# Fitting a Minibinder to Pullulanase

A phenylalanine sits near two isoleucines in a loop of pullulanase from Bacillales, making a hydrophobic patch beside a sheet and several acidic loops. A 77-residue minibinder meets this site with two helices and a basic N-terminal loop.

Target sequence: MLEISGYTAEQVPDPFGIIAGNRYEFMINLNVPEEDELYSENGVTVRVIVKEDGGQVSVVTYDLIETTTQKLLDFDLEDDEEEELEAFCKEHLPER

Starting binder: GRKRKRRVYVPVKLDDDIYKLIYKHRKRLRELLAQAPSMSPEEFERIARQLFRVGRLIIDDIKGEVRRKSKAILRAQ

The predicted pose of the binder on its target:
Amino acid sequence: MLEISGYTAEQVPDPFGIIAGNRYEFMINLNVPEEDELYSENGVTVRVIVKEDGGQVSVVTYDLIETTTQKLLDFDLEDDEEEELEAFCKEHLPER
Amino acid sequence: GRKRKRRVYVPVKLDDDIYKLIYKHRKRLRELLAQAPSMSPEEFERIARQLFRVGRLIIDDIKGEVRRKSKAILRAQ
Repeated sequence: MLEISGYTAEQVPDPFGIIAGNRYEFMINLNVPEEDELYSENGVTVRVIVKEDGGQVSVVTYDLIETTTQKLLDFDLEDDEEEELEAFCKEHLPER
Repeated sequence: GRKRKRRVYVPVKLDDDIYKLIYKHRKRLRELLAQAPSMSPEEFERIARQLFRVGRLIIDDIKGEVRRKSKAILRAQ
């Protein structure tokens, strides 16, 4: 289970319609235990791109990054963690 | 301690799905740029400032599709 300590979410503007559907960028802060291989003393953030198109919402991609450095952490989340992430983003979409 | 799977990158063929994403974004950008001779300088400047954010979204779309195909290959093994 992901432990989320905070987040921001923003719809990314595309006023000329280059991208199909609406796109949102989430920056989600995680509390990661020191014994977890994902742990970083610099903090862990998940950057998530979410697509909303015709009422359908899905994760386009995510990256794990060190919060203070923005350096890519080259790990995958587990399948259940990816499902939690998608559910979180769906629940917290900004109102338009 | 809890071990994590490193993100594994496997070669992915450029198939119809990935080609469609690449050409869709290229086509839309080309259509917008074709309007440039009729745009005011203010309009063109606004579009240029948005290109950084939109460009990253285009890369994210491609990364997501490549990642999904890579995972499908790994699961088939």

All structures and outcomes described here are predicted by a model, and none is measured. Each mutant is made from, and compared with, the incumbent, the best design so far. Substitutions are always in the binder.

## The polar contacts

The first mutant changes valine 8 to glutamine, arginine 56 to methionine and lysine 71 to arginine. Val8 has no stable contact, Arg56 lies against target Arg47, and Lys71 pairs with target Glu82. By the model, binding is about equally likely. Arg71 adds a salt bridge to target Asp79 and Met56 leaves the interface, with no net benefit.

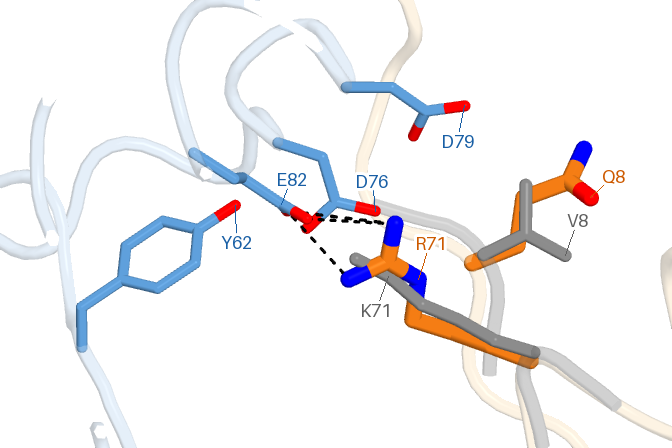
Lysine 71 to arginine and valine 8 to glutamine (old side chains gray, new orange), with target Asp79 and Glu82 (blue). Only one of the repeated predictions is pictured each time, with dashes for its possible hydrogen bonds; the text follows the consensus of the predictions, so the two can differ.

Aspartate 60 to glutamate and arginine 67 to alanine alter the partners of target Arg47 and Asp76, respectively. The model finds this mutant less likely to bind. Both salt bridges disappear and Glu60 approaches target Asp63, so poorer charge pairing is a plausible cause.

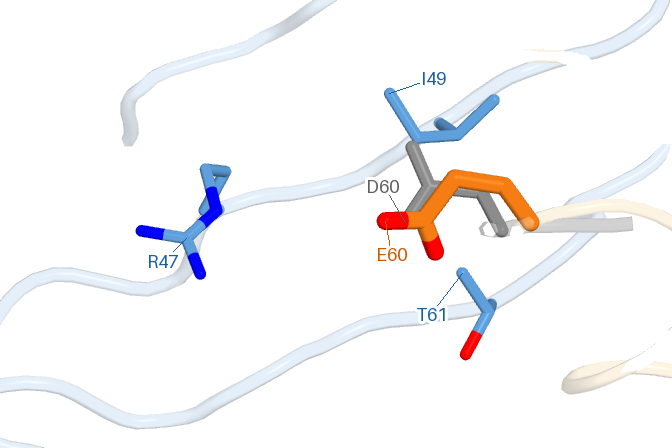
Aspartate 60 to glutamate, with target Arg47, Ile49 and Thr61.

Next come arginine 2 to leucine and lysine 24 to histidine. Arg2 pairs with target Asp36 and Glu81, while Lys24 grazes target Ala20. The predicted chance of binding holds steady. Leu2 loses the salt bridges but keeps a backbone hydrogen bond to target Glu37, and His24 bonds to the backbone of target Ile18, perhaps compensating.

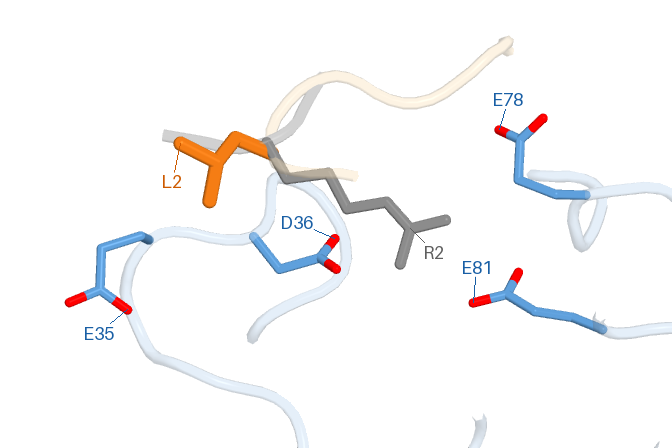
Arginine 2 to leucine, with target Asp36 and Glu81.

Lysine 5 to arginine accompanies arginine 26 to glutamate and arginine 56 to isoleucine. Lys5 shares a backbone hydrogen bond with target Asp76, Arg26 has no regular partner, and Arg56 touches target Arg47. Modelled binding is about as likely as before. Arg5 gains salt bridges to target Asp76 and Glu78, which apparently add little.

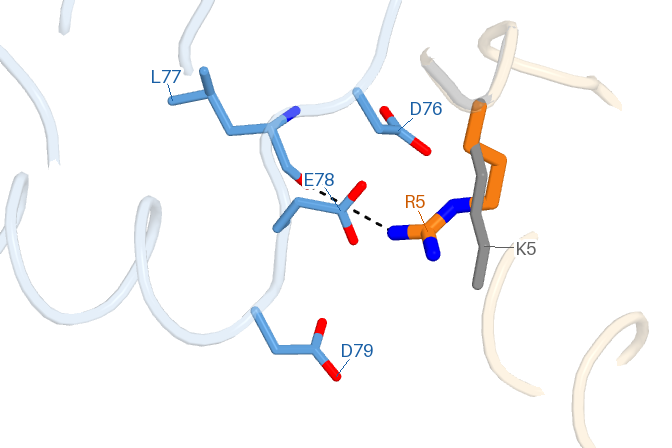
Lysine 5 to arginine, with target Asp76 and Glu78.

Another mutant combines arginine 4 to asparagine, arginine 6 to leucine and arginine 68 to proline. Arg4 pairs with target Asp36 and Glu81, Arg6 rests on target Phe75, and Arg68 bonds to the backbone of target Val60. Binding becomes less likely, by the model. All three positions disengage, and binder Arg2 and Lys5 lose backbone bonds. The loop probably loosens, and proline may also distort the second helix.

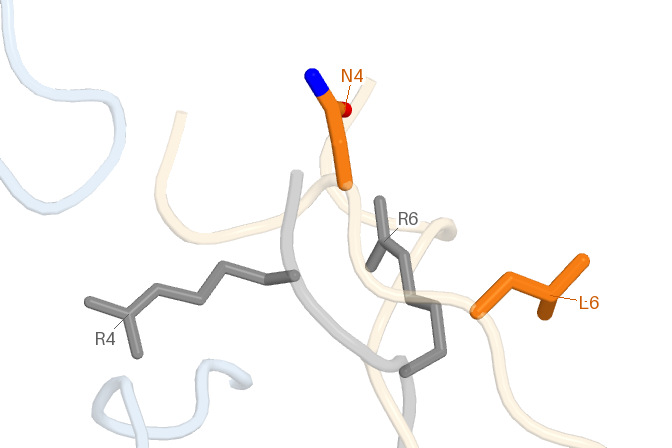
Arginine 4 to asparagine and arginine 6 to leucine, with the old binder overlaid on the new pose.

## The face of the second helix

Valine 54 to lysine, leucine 57 to lysine and isoleucine 58 to leucine alter residues that all touch target Ile19. Val54 also meets target Ile18, and Leu57 target Val12 and Ile49. The model rates this mutant far less likely to bind. It cannot be placed reliably on the target, plausibly because burying charged lysines among hydrocarbon side chains is costly.

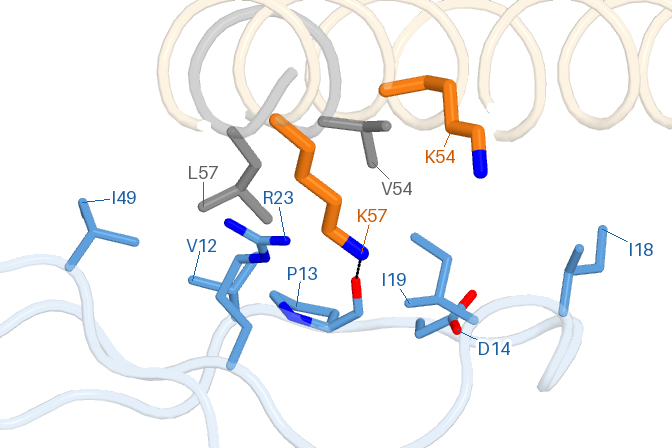
Leucine 57 to lysine and valine 54 to lysine, with target Val12, Ile18, Ile19 and Ile49.

Arginine 2 to asparagine and aspartate 60 to leucine replace the partner of target Asp36 and Glu81 and that of target Arg47. The predicted likelihood of binding falls. Leu60 still rests on target Ile49 and Thr61, but neither new residue forms a salt bridge. Since position 2 tolerates leucine, suspicion falls on position 60.

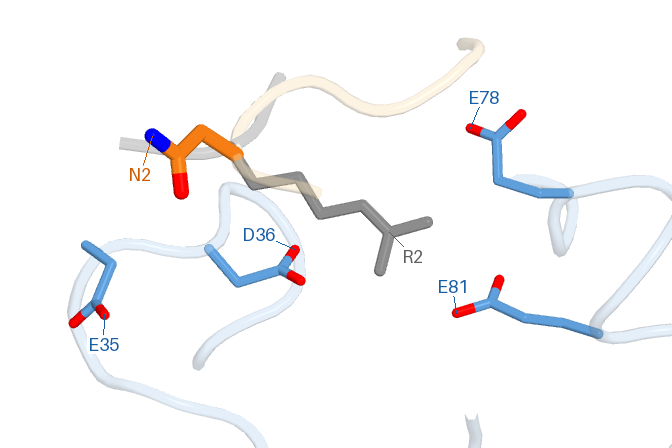
Arginine 2 to asparagine, with target Asp36 and Glu81.

Lysine 5 to alanine and aspartate 60 to glutamine revisit the contacts with target Asp76 and Arg47. This mutant is less likely to bind, by the model. Ala5 keeps its backbone bond, whereas neutral Gln60 loses the salt bridge, again suggesting that negative charge matters there.

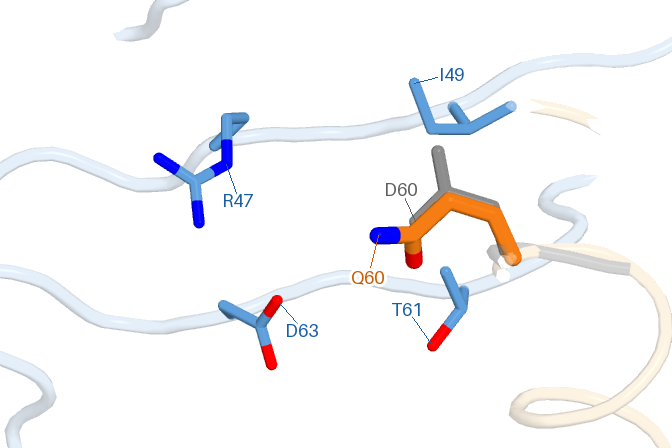
Aspartate 60 to glutamine, with target Arg47 and Asp63.

Valine 54 to alanine comes with arginine 56 to tryptophan. Val54 nestles against target Asp14, Ile18 and Ile19, and Arg56 against target Arg47. The model puts the chance of binding lower. Ala54 reaches only target Ile18 and Trp56 finds no partner, so thinner packing is the likely cost.

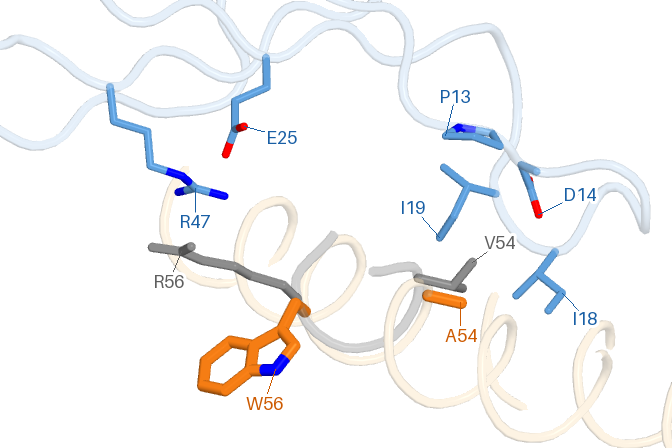
Valine 54 to alanine and arginine 56 to tryptophan, with target Ile18, Ile19 and Arg47.

Arginine 53 to asparagine, arginine 67 to tyrosine and arginine 68 to tyrosine replace the partners of target Glu10, Asp76 and Val60, respectively. Binding is far less likely in the prediction. No dependable complex emerges, perhaps because several polar anchors go at once.

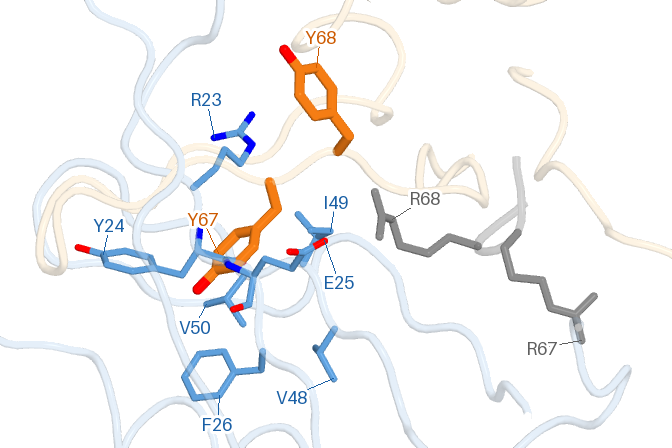
Arginine 67 to tyrosine and arginine 68 to tyrosine, overlaid on the incumbent's pose, with target Arg23, Glu25 and Ile49.

Leucine 29 to valine, leucine 57 to alanine and isoleucine 58 to valine each shorten a side chain. Leu29 touches target Ile18, and the others target Ile19. By the model, the mutant is less likely to bind. Val29 and Ala57 only brush the target and Val58 loses contact, suggesting that the patch needs enough hydrophobic bulk.

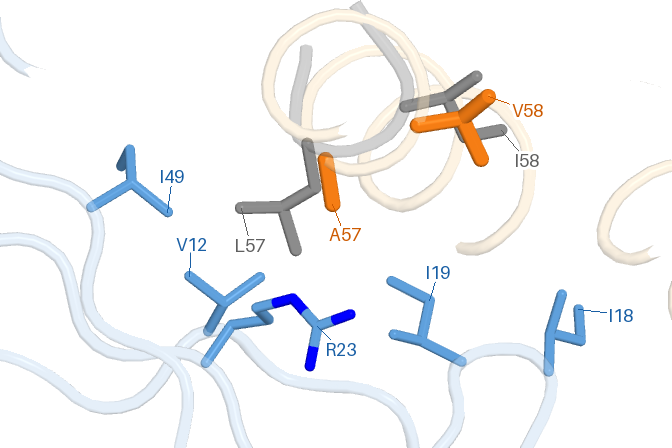
Leucine 57 to alanine and isoleucine 58 to valine, with target Val12, Ile19 and Ile49.

Arginine 56 to glutamate and isoleucine 58 to valine change the neighbours of target Arg47 and Ile19. The modelled odds of binding stay level. Glu56 forms no lasting salt bridge, and Val58 here keeps its contact. Valine thus seems tolerable, which points to position 57 or 29 in the previous mutant.

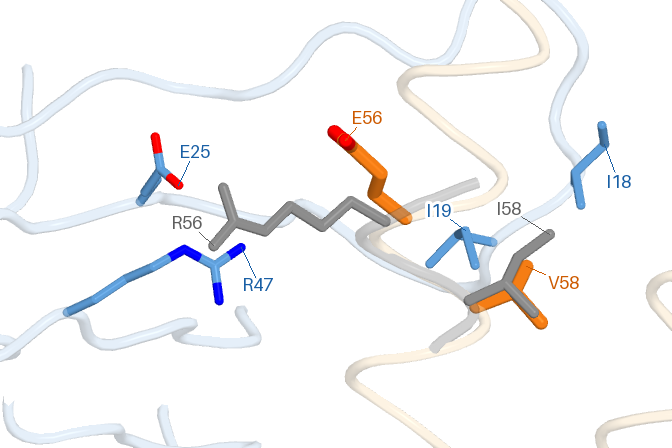
Isoleucine 58 to valine and arginine 56 to glutamate, with target Ile19 and Arg47.

Isoleucine 47 to valine and aspartate 60 to glutamate affect contacts with target Phe16 and Arg47. The model finds binding about equally likely. Val47 keeps its packing, while Glu60 retains the charge without the salt bridge. That bridge appears dispensable, so losing Arg67 may explain the earlier Glu60 mutant. The starting design remains the incumbent.

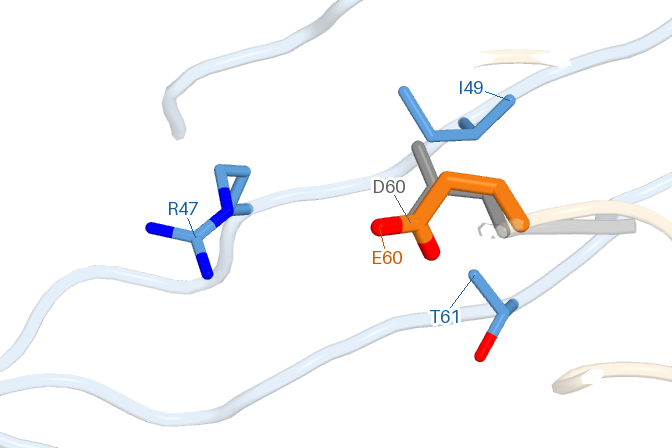
Aspartate 60 to glutamate, with target Arg47, Ile49 and Thr61.

## The N-terminal loop and the rim of the hydrophobic patch

Arginine 7 to glutamate joins leucine 21 to glutamate and isoleucine 47 to leucine. Arg7 pairs with target Asp63 and Asp76, Leu21 has no stable contact, and Ile47 touches target Phe16. This mutant is far more likely to bind, by the model, and becomes the incumbent with all three substitutions. Glu7 disengages, Glu21 settles against target Ile19, and Leu47 only skims target Phe16. Binder Lys5 gains a backbone bond to target Asp74. These contacts do not readily explain so large a gain.

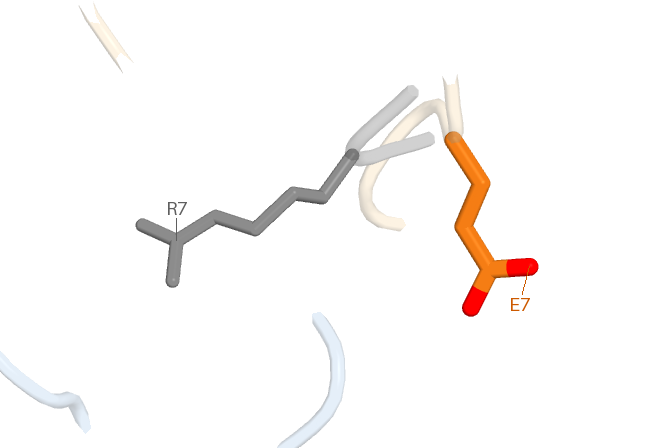
Arginine 7 to glutamate, with the old binder overlaid on the new pose.

Arginine 2 to lysine, lysine 5 to arginine and glutamine 50 to leucine follow. Arg2 pairs with target Asp36 and Glu81, while Lys5 and Gln50 bond to the target backbone at Asp74 and Pro13. The predicted chance of binding drops steeply. Lys2 keeps the bridge to target Glu81, Arg5 shifts to target Asp76, and Leu50 packs without its hydrogen bond. Earlier tolerance at positions 2 and 5 makes position 50 the likelier cause.

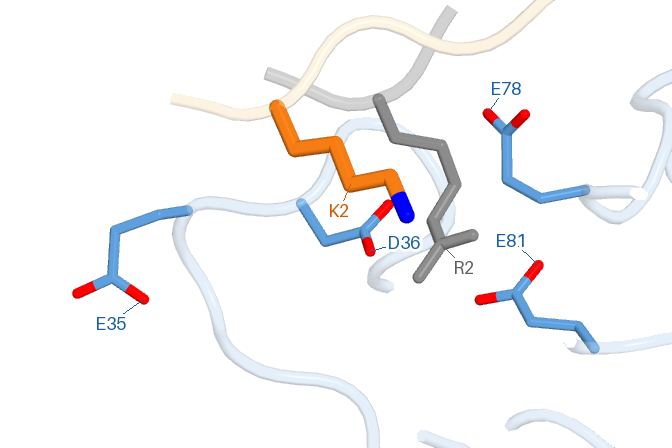
Arginine 2 to lysine, with target Asp36 and Glu81 and the old binder overlaid on the new pose.

Glutamate 21 to arginine and glutamine 50 to lysine replace residues touching target Ile19 and Pro13. The model judges binding far less likely. Arg21 bonds to the target backbone at Gly17 and Ile18, and Lys50, like Leu50, loses the bond to target Pro13. Either that loss or the added positive charge could be responsible.

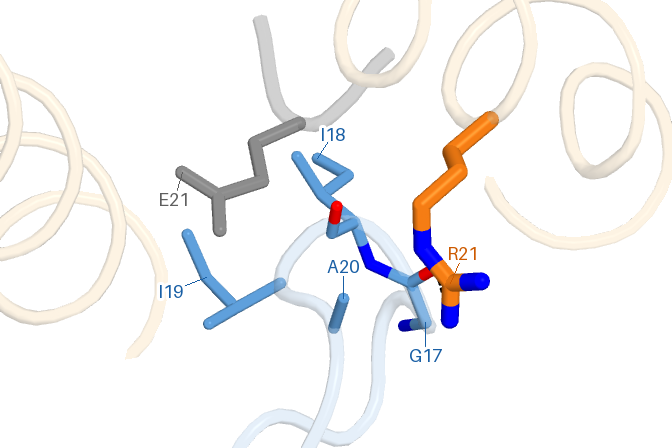
Glutamate 21 to arginine, with target Gly17 through Ala20 and the old binder overlaid on the new pose.

Arginine 56 to methionine is now paired with isoleucine 58 to phenylalanine. Arg56 adjoins target Arg47, and Ile58 lightly touches target Ile18 and Ile19. The mutant is far less likely to bind, by the model. The binder shifts, Met56 loses contact, and Phe58 only grazes target Ile19. Because Met56 also occurs in a neutral mutant, the bulky ring is the stronger suspect.

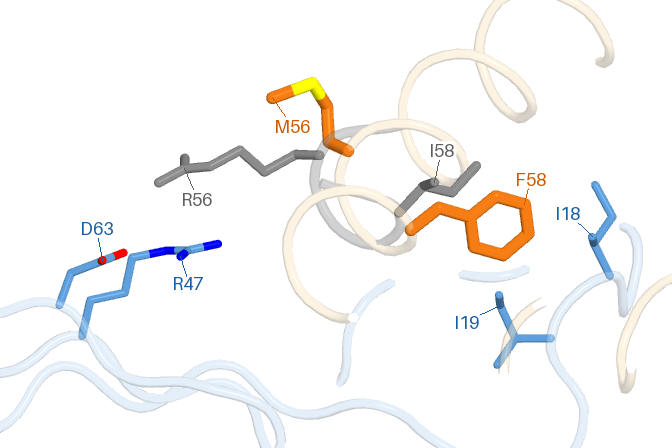
Arginine 56 to methionine and isoleucine 58 to phenylalanine, with target Ile18, Ile19 and Arg47.

Valine 8 to glutamine accompanies lysine 24 to tyrosine. Val8 has no regular partner, and Lys24 lies on target Ile18. The model finds binding more likely, and both substitutions enter the incumbent. Gln8 stays unengaged, while Tyr24 rests on the same isoleucine, which may suit a ring better than a charged chain. The binder's loop also rearranges, so the credit is uncertain.

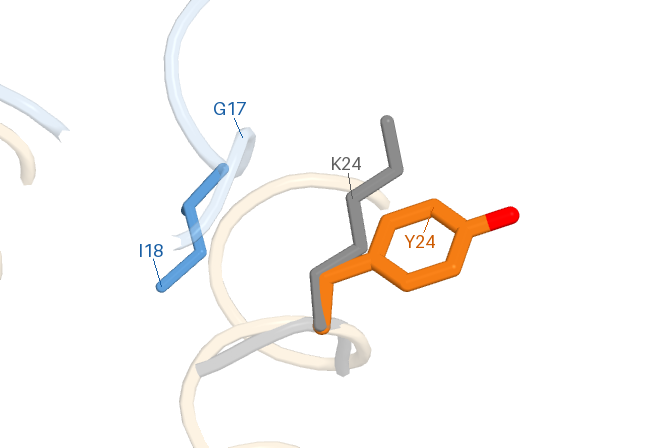
Lysine 24 to tyrosine, with target Gly17 and Ile18.

Glutamate 7 to arginine comes with aspartate 17 to glutamate and tyrosine 24 to lysine. Glu7 now shares a backbone bond with target Asp74, Asp17 has no stable contact, and Tyr24 covers target Ile18. Predicted binding becomes far less likely. Arg7 regains its salt bridges, but Lys24 leaves target Ile18 and binder Glu21 leaves target Ile19. Covering the patch seems to count for more than those bridges.

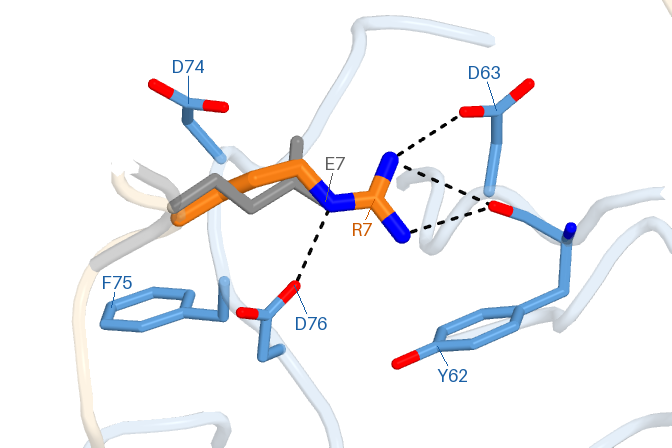
Glutamate 7 to arginine, with target Asp63, Asp74 and Asp76.

## The whole interface

The best design carries arginine 7 to glutamate, valine 8 to glutamine, leucine 21 to glutamate, lysine 24 to tyrosine and isoleucine 47 to leucine. The model is confident in its interface and rates it far more likely to bind than the start.

Final binder: GRKRKREQYVPVKLDDDIYKEIYYHRKRLRELLAQAPSMSPEEFERLARQLFRVGRLIIDDIKGEVRRKSKAILRAQ

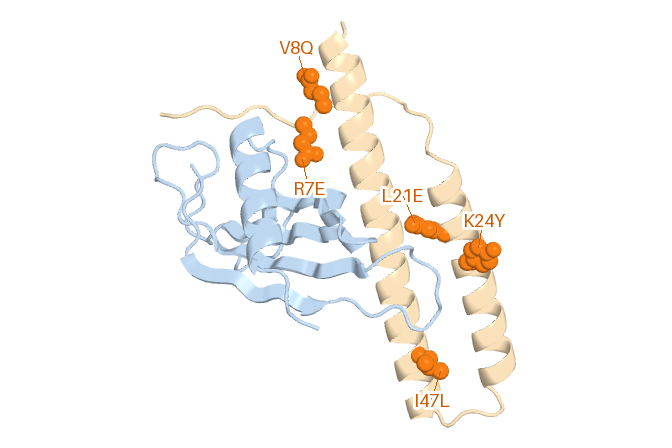
The final complex, with the target pale blue, the binder pale orange and substituted side chains as orange spheres.

The predictions favor a binder that covers target Phe16, Ile18 and Ile19. Aliphatic Val54 and Leu57 form the binder's central contact, bordered by aromatic Tyr24 and hydrogen-bonding Gln50. Binder Glu7, Glu21 and Leu47 are favored as a group. Around this centre, the predictions favor an acidic side chain at binder position 60 and keeping the arginines at 4, 6, 53, 67 and 68, although none is tested alone.

The changes to avoid, each seen only in combination, are lysine or alanine at binder positions 54 and 57, a bulky ring at 58, leucine or lysine at 50, and proline at 68. Although the site is acidic, extra salt bridges do not reliably raise the predicted chance of binding.